Side-chain replacements in an antibody Fv directed at ribosomal protein uL22

The target is bacterial large ribosomal subunit protein uL22: MEVSATAKYVRMSPQRGRAIARELPGLEINQAMATLAFMPNRAAAEIAKVVKSAAANAEHNYALDRDALRIQSVVVNDGPALRRFRAKSRGRVGMYVKRSGHITVTVEDGMT

The starting design is an antibody Fv, with its heavy and light chains each numbered sequentially: VH: EVQLVESGGGLVQPGGSLRLSCAASGLTVSKSIMRWVRQAPGKGLEWVSLITRSGFINYADSVKGRFIISRHNSKNILYLQMNSLRAEDTAVYFCARFRRPSDLDVWGQGTAVTVSA VL: DIQLTQSPSFLSASVGDRVTITCRASQGIEKYLAWYQQKPGRAPKLLIYAASNLRSGVPSRFSGSGSGTVFTLTISSLQPEDFATYYCQQNYLARATFGQGTKLEIK

A model of the two together, with the target as the first chain:
């Protein structure tokens, strides 16, 4: 059985998120959470929230054993990029790009 | 040999309380997904509650807030504390082990609970 | 919650007959359906899990099929010991509901 959770419009670098995501398939939930906890960046923190949500969905809604769950996939897609403008010195305008991503974590039990 | 034995059923007045016990042998309650299922006289089966290996708990809406599932790991016993009992709680109560893929593969013989004035 | 509806609710048949019981789910449950047999005064006994898998020790005259929302239990040649009430149960969701039961009487 596969169970998913998705977070949309997460403020993070999707490119950095995908780099992290490729390391997670096959890990047990506790292994994945520990791996992500040692990464001092926002993408890892946001992915960890979605991993926790997927595991909770599996246990709460489907009565799956959390200790038997493994990461099947982590997919990070580009979300909208927001352009922001702020005044700089001497009447100039600086542009900032606020990137977002959509994180989907799928977990599976080992009994398929 | 795997066995589940329920006890603690009896006659109780509405508003009263009972605690059911499910003693296990040949399986470990704390390493199993455990469920309570009940059957009113002449009626079908109704799921009541579950507890997962990690201790996550769920209840049927009809008993939520009144019943409390728990376990004692060193005694290998599953409990169902039933409070604020109502006439519609009258049933035989079974404990059972759930696992994938074989579903509810071990059942106890049941303990009868009668709620009447 | 997912409702399961069994048909028929009551069935009378002769030894040797082929019997089919249907279970319909109110939403898709993939193959996560179990069949149980219950004799009076006894606990239910698991017959079929995951829609079509026969539990060890269950006679081969029992079979299950279906997926999604419609499932069947078949007894290919009814025996005297098969009189009982049969229940389907979905184990797709944690809130694992039962069908209302089918009482099978043997003439």
């Amino acid at each position: 059985m596969e169970v998913s959770a998705t977070a949309k419009y997460v403020r993070m670098s999707p490119q950095r998120g995908r780099a992290i995501a490729r390391e997670l398939p096959g890990l047990e939930i506790n292994q994945a959470m520990a791996t992500l906890a040692f990464m001092p960046n926002r993408a890892a923190a946001e992915i960890a929230k979605v991993v926790k949500s997927a595991a909770a969905n599996a246990e709460h809604n489907y009565a799956l054993d959390r200790d038997a769950l493994r990461i099947q996939s982590v997919v990070v897609n580009d979300g909208p990029a927001l352009r922001r403008f702020r005044a700089k010195s001497r009447g100039r305008v600086g542009m900032y790009v606020k990137r977002s991503g959509h994180i989907t974590v799928t977990v599976e039990d080992g009994m398929t | 040999e795997v066995q589940l034995v329920e006890s603690g059923g009896g006659l109780v007045q509405p508003g009263g309380s009972l605690r059911l016990s499910c003693a296990a042998s040949g399986l470990t309650v704390s390493k199993s997904i455990m469920r309570w299922v009940r059957q009113a006289p002449g009626k079908g089966l109704e799921w009541v509650s579950l507890i997962t290996r990690s201790g996550f708990i769920n209840y049927a809406d009809s008993v939520k807030g009144r019943f409390i599932i728990s376990r004692h790991n060193s005694k290998n016993i599953l409990y169902l504390q039933m409070n604020s009992l109502r006439a519609e709680d009258t049933a035989v109560y079974f404990c059972a082990r759930f696992r994938r893929p074989s579903d509810l593969d071990v059942w106890g013989q049941g303990t009868a609970v009668t709620v009447s004035a | 919650d997912i409702q399961l509806t069994q048909s028929p609710s009551f069935l009378s048949a002769s030894v040797g007959d082929r019997v089919t019981i249907t279970c319909r789910a109110s939403q898709g449950i993939e193959k996560y359906l179990a069949w149980y047999q219950q004799k009076p005064g006894r606990a239910p006994k698991l017959l079929i899990y995951a829609a079509s898998n026969l539990r060890s020790g269950v006679p081969s005259r029992f079979s299950g099929s279906g997926s999604g929302t419609v499932f069947t239990l078949t007894i290919s040649s009814l025996q005297p010991e098969d009189f009982a009430t049969y229940y389907c149960q979905q184990n797709y969701l944690a809130r694992a509901t039962f069908g209302q039961g089918t009482k099978l009487e043997i003439k």

The site comprises target residues Glu59 to Asp67, which run through helix and loop, together with Met1, Met111 and Thr112 at the chain ends. Initially, heavy CDR-H2 faces target Glu59, His60 and Asp65, CDR-H3 meets Leu64, and the light chain covers Met1 and Asn61 to Ala63. All structures and outcomes described here are computed, and none is measured.

1. On my reading of the predictions, light Y32F makes little difference to binding. Tyr32 of CDR-L1 rests against target Met1, and phenylalanine does the same. The ring therefore seems sufficient for this nonpolar contact without its hydroxyl. The starting design remains the running best.

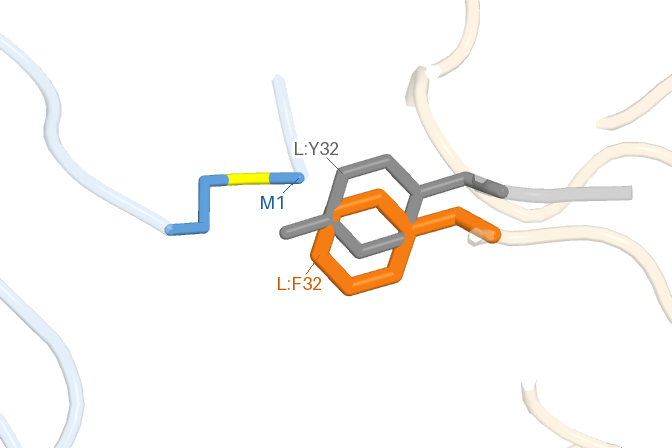
Light Y32F beside target Met1, with the old side chain gray, the new one orange and target residues blue. Each close-up shows one of several predicted models, with close polar atoms joined by dashes; the text follows the consensus of the predictions, so the two can differ.

2. In the variant combining heavy R35V and R100W, the modelled interaction with the target is greatly weakened. Heavy Arg35 only grazes target Ala63, while heavy Arg100 lies against Leu64. The variant cannot be placed reliably, so its contacts are unknown. Two positive charges disappear and a bulky ring enters CDR-H3, but these effects cannot be separated. Neither replacement is kept.

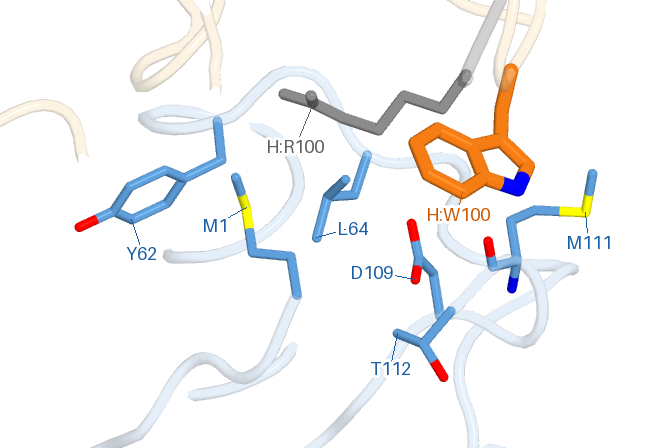
Heavy R100W, with the variant laid onto the earlier pose, near target Met1, Tyr62 and Leu64.

3. In our computational screen, heavy R53L and F56N with light Y92G and L93M are predicted to weaken binding severely. No dependable pose emerges. The set removes the charge that pairs with target Asp65, the ring against Glu59 and His60, and the ring against Met1 and Tyr62, and it alters another neighbor of Tyr62. The combined loss plausibly explains the result, and the set is discarded.

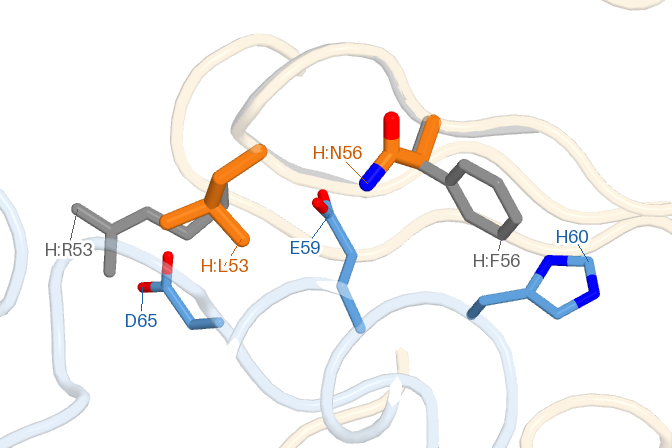
Heavy R53L and F56N, with the variant laid onto the earlier pose, near target Glu59, His60 and Asp65.

4. As I read the models, heavy F56Y is neutral for binding. Phenylalanine contacts target Glu59 and His60, whereas tyrosine retains only His60. Elsewhere, heavy Arg53 gains a salt bridge to target Asp67 and heavy Pro101 meets Met111, without net benefit. Either ring appears acceptable, and the running best is unchanged.

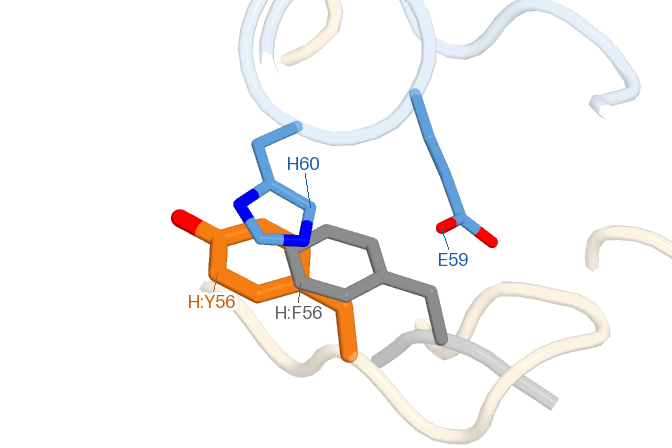
Heavy F56Y beside target Glu59 and His60.

5. With heavy R53K and light L93R, the predicted interaction is strengthened. Heavy Lys53 keeps the packing and salt bridge with target Asp65 and also pairs with Asp67, so its flexible, positive side chain seems well suited to these neighboring carboxylates. Light Arg93 lies against target Tyr62, as leucine does, and adds a hydrogen bond to it, while heavy Phe56 loses contact with Glu59. Neither replacement can be credited alone, and both enter the new running best.

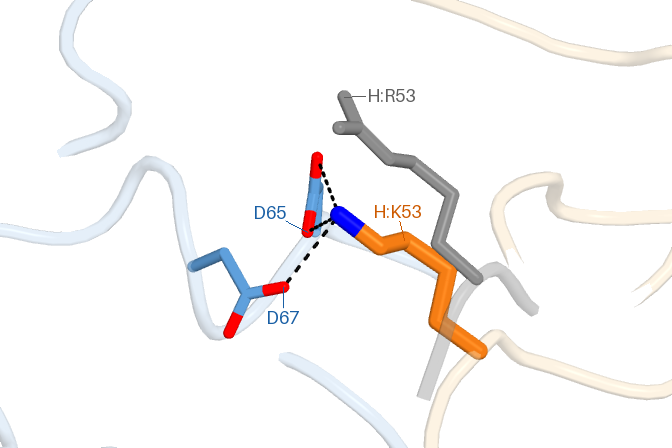
Heavy R53K beside target Asp65 and Asp67.

6. Light Y92Q is predicted to leave binding essentially unchanged. Glutamine occupies the place of tyrosine against target Met1 and Tyr62, suggesting that this CDR-L3 position can supply enough contact surface without being aromatic. Light Tyr92 is retained.

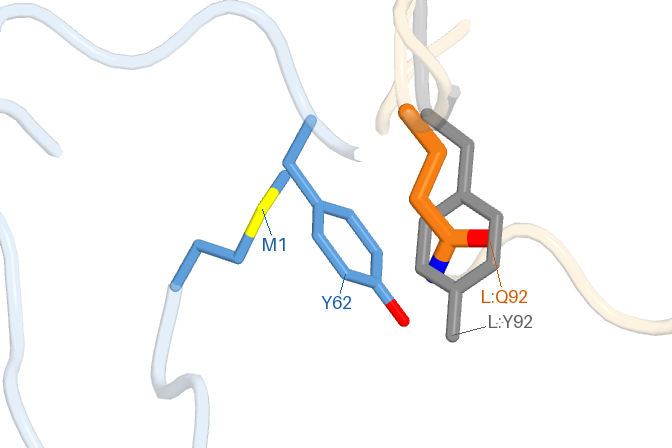
Light Y92Q beside target Met1 and Tyr62.

7. I take heavy S54H to have little effect on computed binding. Serine hydrogen-bonds to target Glu59. Histidine instead leans against Glu59 and Arg66 and bonds to Asp67, and heavy Phe56 regains its Glu59 contact. The new interactions may simply offset the lost bond, and the replacement is not adopted.

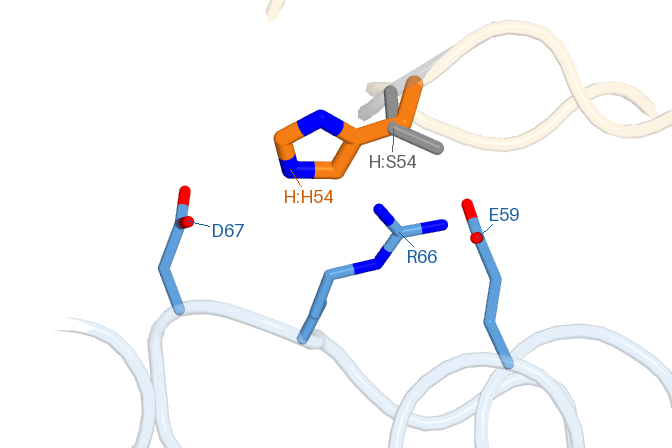
Heavy S54H among target Glu59, Arg66 and Asp67.

8. In the heavy F56Y and I57T variant, the modelled interaction is stronger. Heavy position 56 stays against target His60, and position 57 has no persistent target contact before or after, so the contacts do not explain the gain. The neutrality of F56Y in trial 4 points toward I57T or the pairing, although the background differs. Both replacements join the running best.

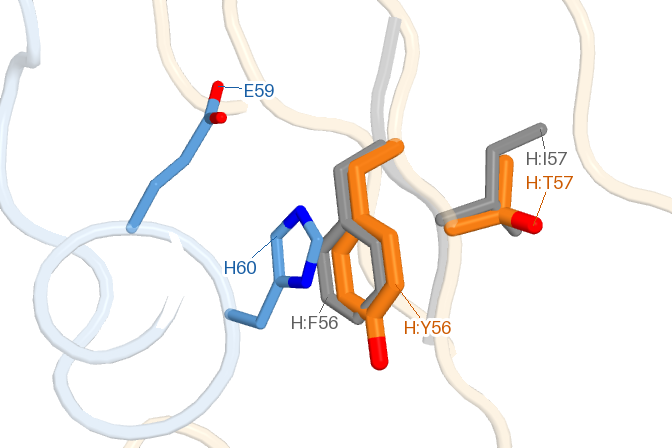
Heavy F56Y and I57T near target Glu59 and His60.

9. In our screen, heavy I33L and Y56D with light Y32S and A94R are predicted to weaken binding drastically. No reliable pose is obtained. The rings against target His60 and Met1 are removed, and a slight contact of heavy Ile33 with target Ala63 and Leu64 is altered. Light Ala94 sits close against target Asn61, Tyr62 and Ala63, with a backbone-to-backbone hydrogen bond to Asn61, so arginine may be too large there. The heavy-chain aspartate might also repel target Glu59. No single cause is isolated, and nothing is kept.

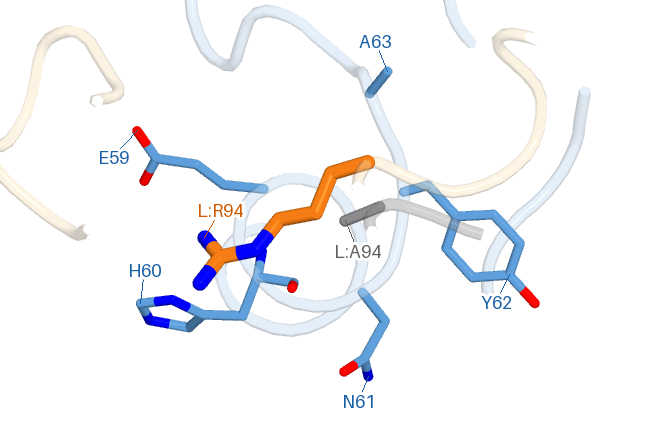
Light A94R beside the target stretch from Glu59 to Ala63.

10. By my reading, heavy Y56L with light R93I is a predicted loss for binding. Heavy Leu56 leaves target His60 for Ala56 and Glu59. Light Ile93 still touches target Tyr62, but light Tyr92 no longer does. New hydrogen bonds from heavy Thr57 and Asn58 to target His60 do not compensate. An aromatic ring may cover the histidine better than a branched chain, although the paired replacement clouds that inference. The running best stands.

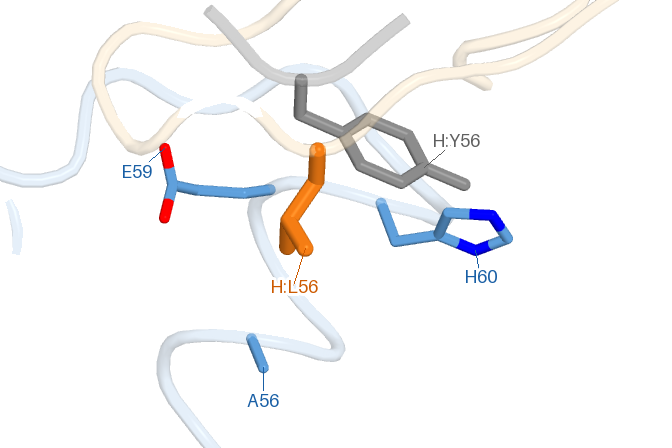
Heavy Y56L near target Ala56, Glu59 and His60.

11. In the variant with heavy S32N and light R93E, the computed interaction is preserved. Heavy position 32 makes no lasting target contact in either form. Light Glu93 merely brushes target Asn61 and Tyr62, giving up the packing of arginine against Tyr62. Tolerance of this charge reversal suggests that little depends on the side chain there. Neither replacement is carried forward.

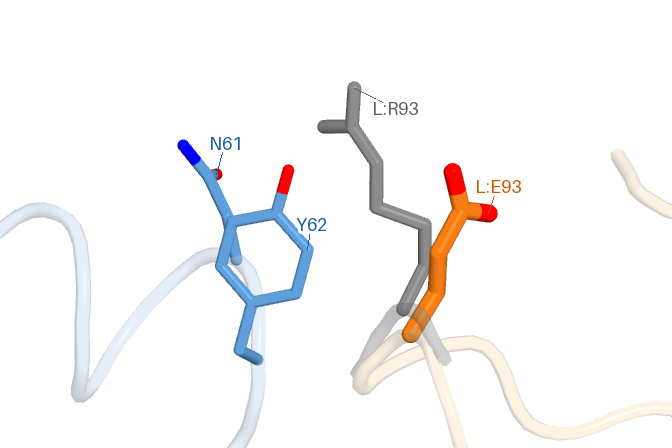
Light R93E near target Asn61 and Tyr62.

12. Heavy Y56W and R100G are together predicted to weaken binding. Tryptophan keeps the contact with target His60. In the running best, heavy Arg100 extends along target Met1 and Leu64 and hydrogen-bonds to the Tyr62 backbone, and glycine loses all of this. The missing side chain is the likelier cause, though a cost from the larger ring cannot be excluded. The pair is set aside.

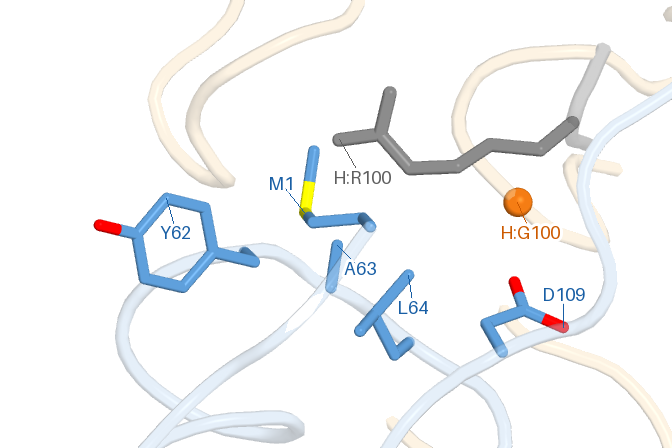
Heavy R100G near target Met1, Tyr62, Ala63 and Leu64.

13. I read heavy Y56L with light A94S as a loss in modelled binding. Heavy Leu56 again leaves target His60, touching Glu59 instead. Light Ser94 preserves the contacts of alanine and adds hydrogen bonds to the backbone of target His60 and Asn61. Because this trial shares Y56L and its outcome with trial 10, loss of the ring against His60 is the simplest explanation. Neither replacement is retained.

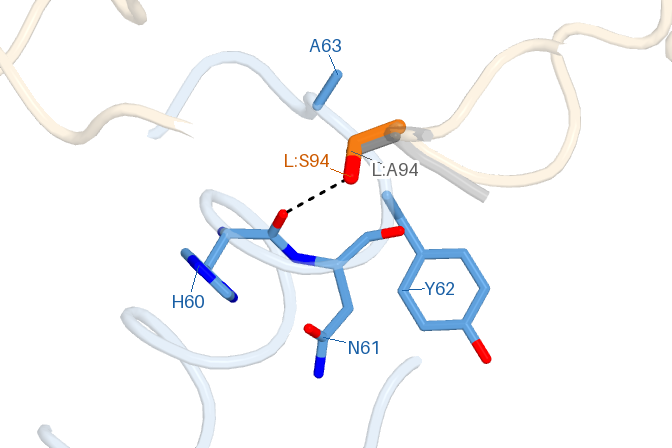
Light A94S beside target His60, Asn61, Tyr62 and Ala63.

14. In the heavy R100K variant, the predicted interaction is maintained. Lysine keeps the hydrogen bond to the target Tyr62 backbone and the contact with Leu64, although it loses Met1. Both residues offer a long aliphatic stem ending in a positive donor group, which may be what this position requires. The running best is unchanged.

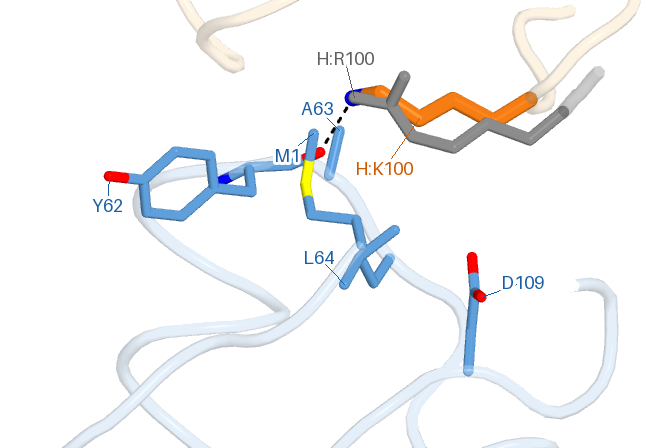
Heavy R100K near target Met1, Tyr62, Ala63 and Leu64.

15. In our screen, heavy S32N, S54T, R100K and P101R are together predicted to strengthen binding. Heavy Thr54 keeps the hydrogen bond of serine to target Glu59, adds one through its backbone, and presses against that residue. Heavy Arg101 settles against target Met111, which proline only skims. Heavy Lys100 reproduces the contacts of arginine, and heavy Asn32 remains without a steady partner. Since S32N and R100K appear in neutral trials, S54T and P101R are the likelier contributors, but neither is isolated. All four enter the running best.

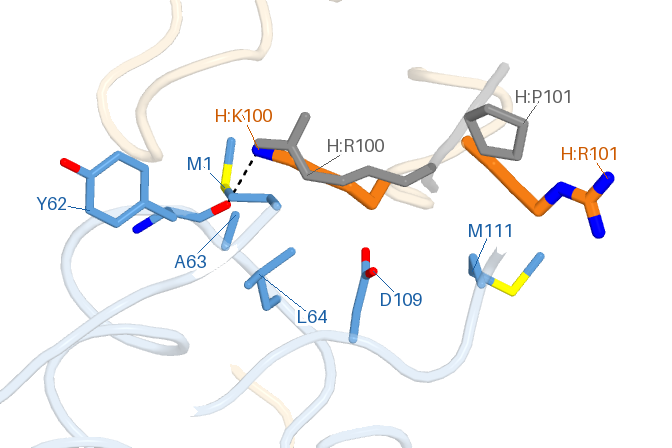
Heavy R100K and P101R near target Met1, Tyr62, Leu64 and Met111.

16. As I see the predictions, light A96I is a gain for binding. Neither alanine nor isoleucine makes sustained contact with the target, but light Arg93 recovers a hydrogen bond to target Tyr62 that comes and goes between models. The larger side chain may support CDR-L3 indirectly, although direct contacts leave the gain unexplained. This variant becomes the running best.

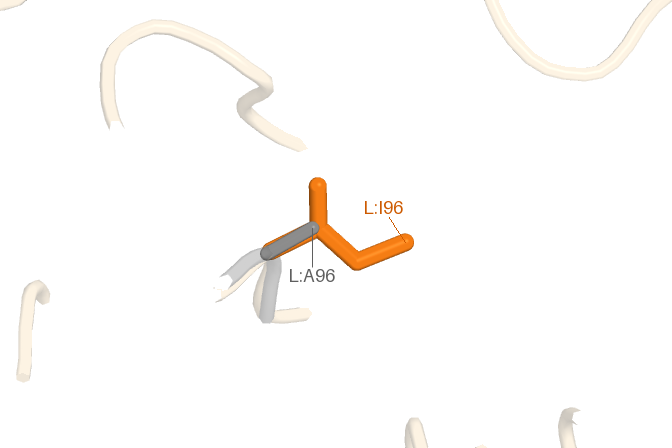
Light A96I, with no target residue close enough to be drawn.

17. In the light R93D variant, the modelled interaction is about the same. Aspartate surrenders the hydrogen bond and packing against target Tyr62, coming only marginally into contact with Asn61 and Tyr62. As in trial 11, these arginine contacts appear dispensable, so the recovered bond is unlikely to explain trial 16 by itself. Light Arg93 is retained.

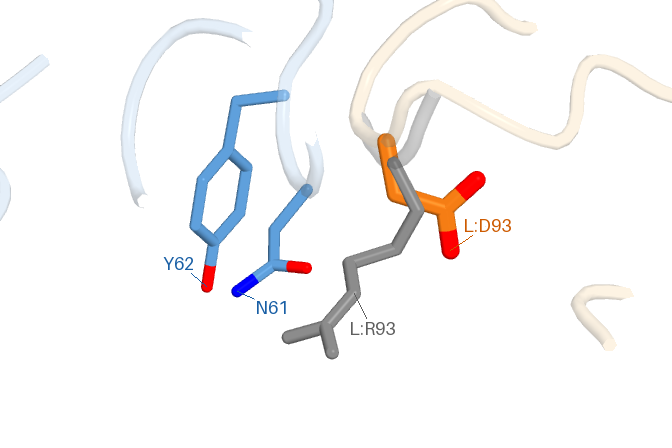
Light R93D near target Asn61 and Tyr62.

The best design overall is that of trial 16, which has a confidently modelled interface and is predicted to bind far better than the start. It carries heavy S32N, R53K, S54T, F56Y, I57T, R100K and P101R, with light L93R and A96I.

Its sequence is: VH: EVQLVESGGGLVQPGGSLRLSCAASGLTVSKNIMRWVRQAPGKGLEWVSLITKTGYTNYADSVKGRFIISRHNSKNILYLQMNSLRAEDTAVYFCARFRKRSDLDVWGQGTAVTVSA VL: DIQLTQSPSFLSASVGDRVTITCRASQGIEKYLAWYQQKPGRAPKLLIYAASNLRSGVPSRFSGSGSGTVFTLTISSLQPEDFATYYCQQNYRARITFGQGTKLEIK

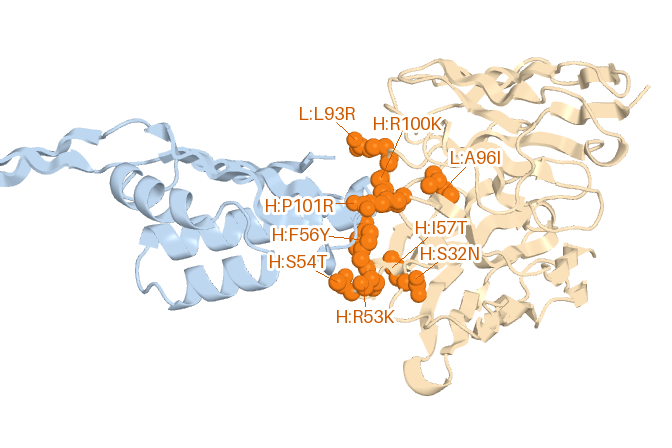
The final complex, with the target pale blue, the binder pale orange and side chains that differ from the start as orange spheres.

For this target, the predictions favor a CDR-H2 with a positive residue at heavy 53 facing target Asp65 and Asp67, small hydroxyl side chains at heavy 52 and 54 bonding to Glu59, and tyrosine or phenylalanine at heavy 56 against His60. Lysine or arginine at heavy 100 suits target Leu64 and the Tyr62 backbone, while nonpolar heavy Ile33 and Phe98 cover Ala63.

On the light chain, the models favor a ring at 32 against target Met1, tyrosine or glutamine at 92 against Met1 and Tyr62, and a small residue at 94, whose backbone bonds to Asn61. Light 93 accepts either charge. Isoleucine at light 96, and possibly threonine at heavy 57, improve the prediction without steady target contact. The changes to avoid, all inferred from combined replacements, are a nonaromatic residue at heavy 56, glycine or tryptophan at heavy 100, loss of the charge at heavy 53, and a bulky side chain at light 94.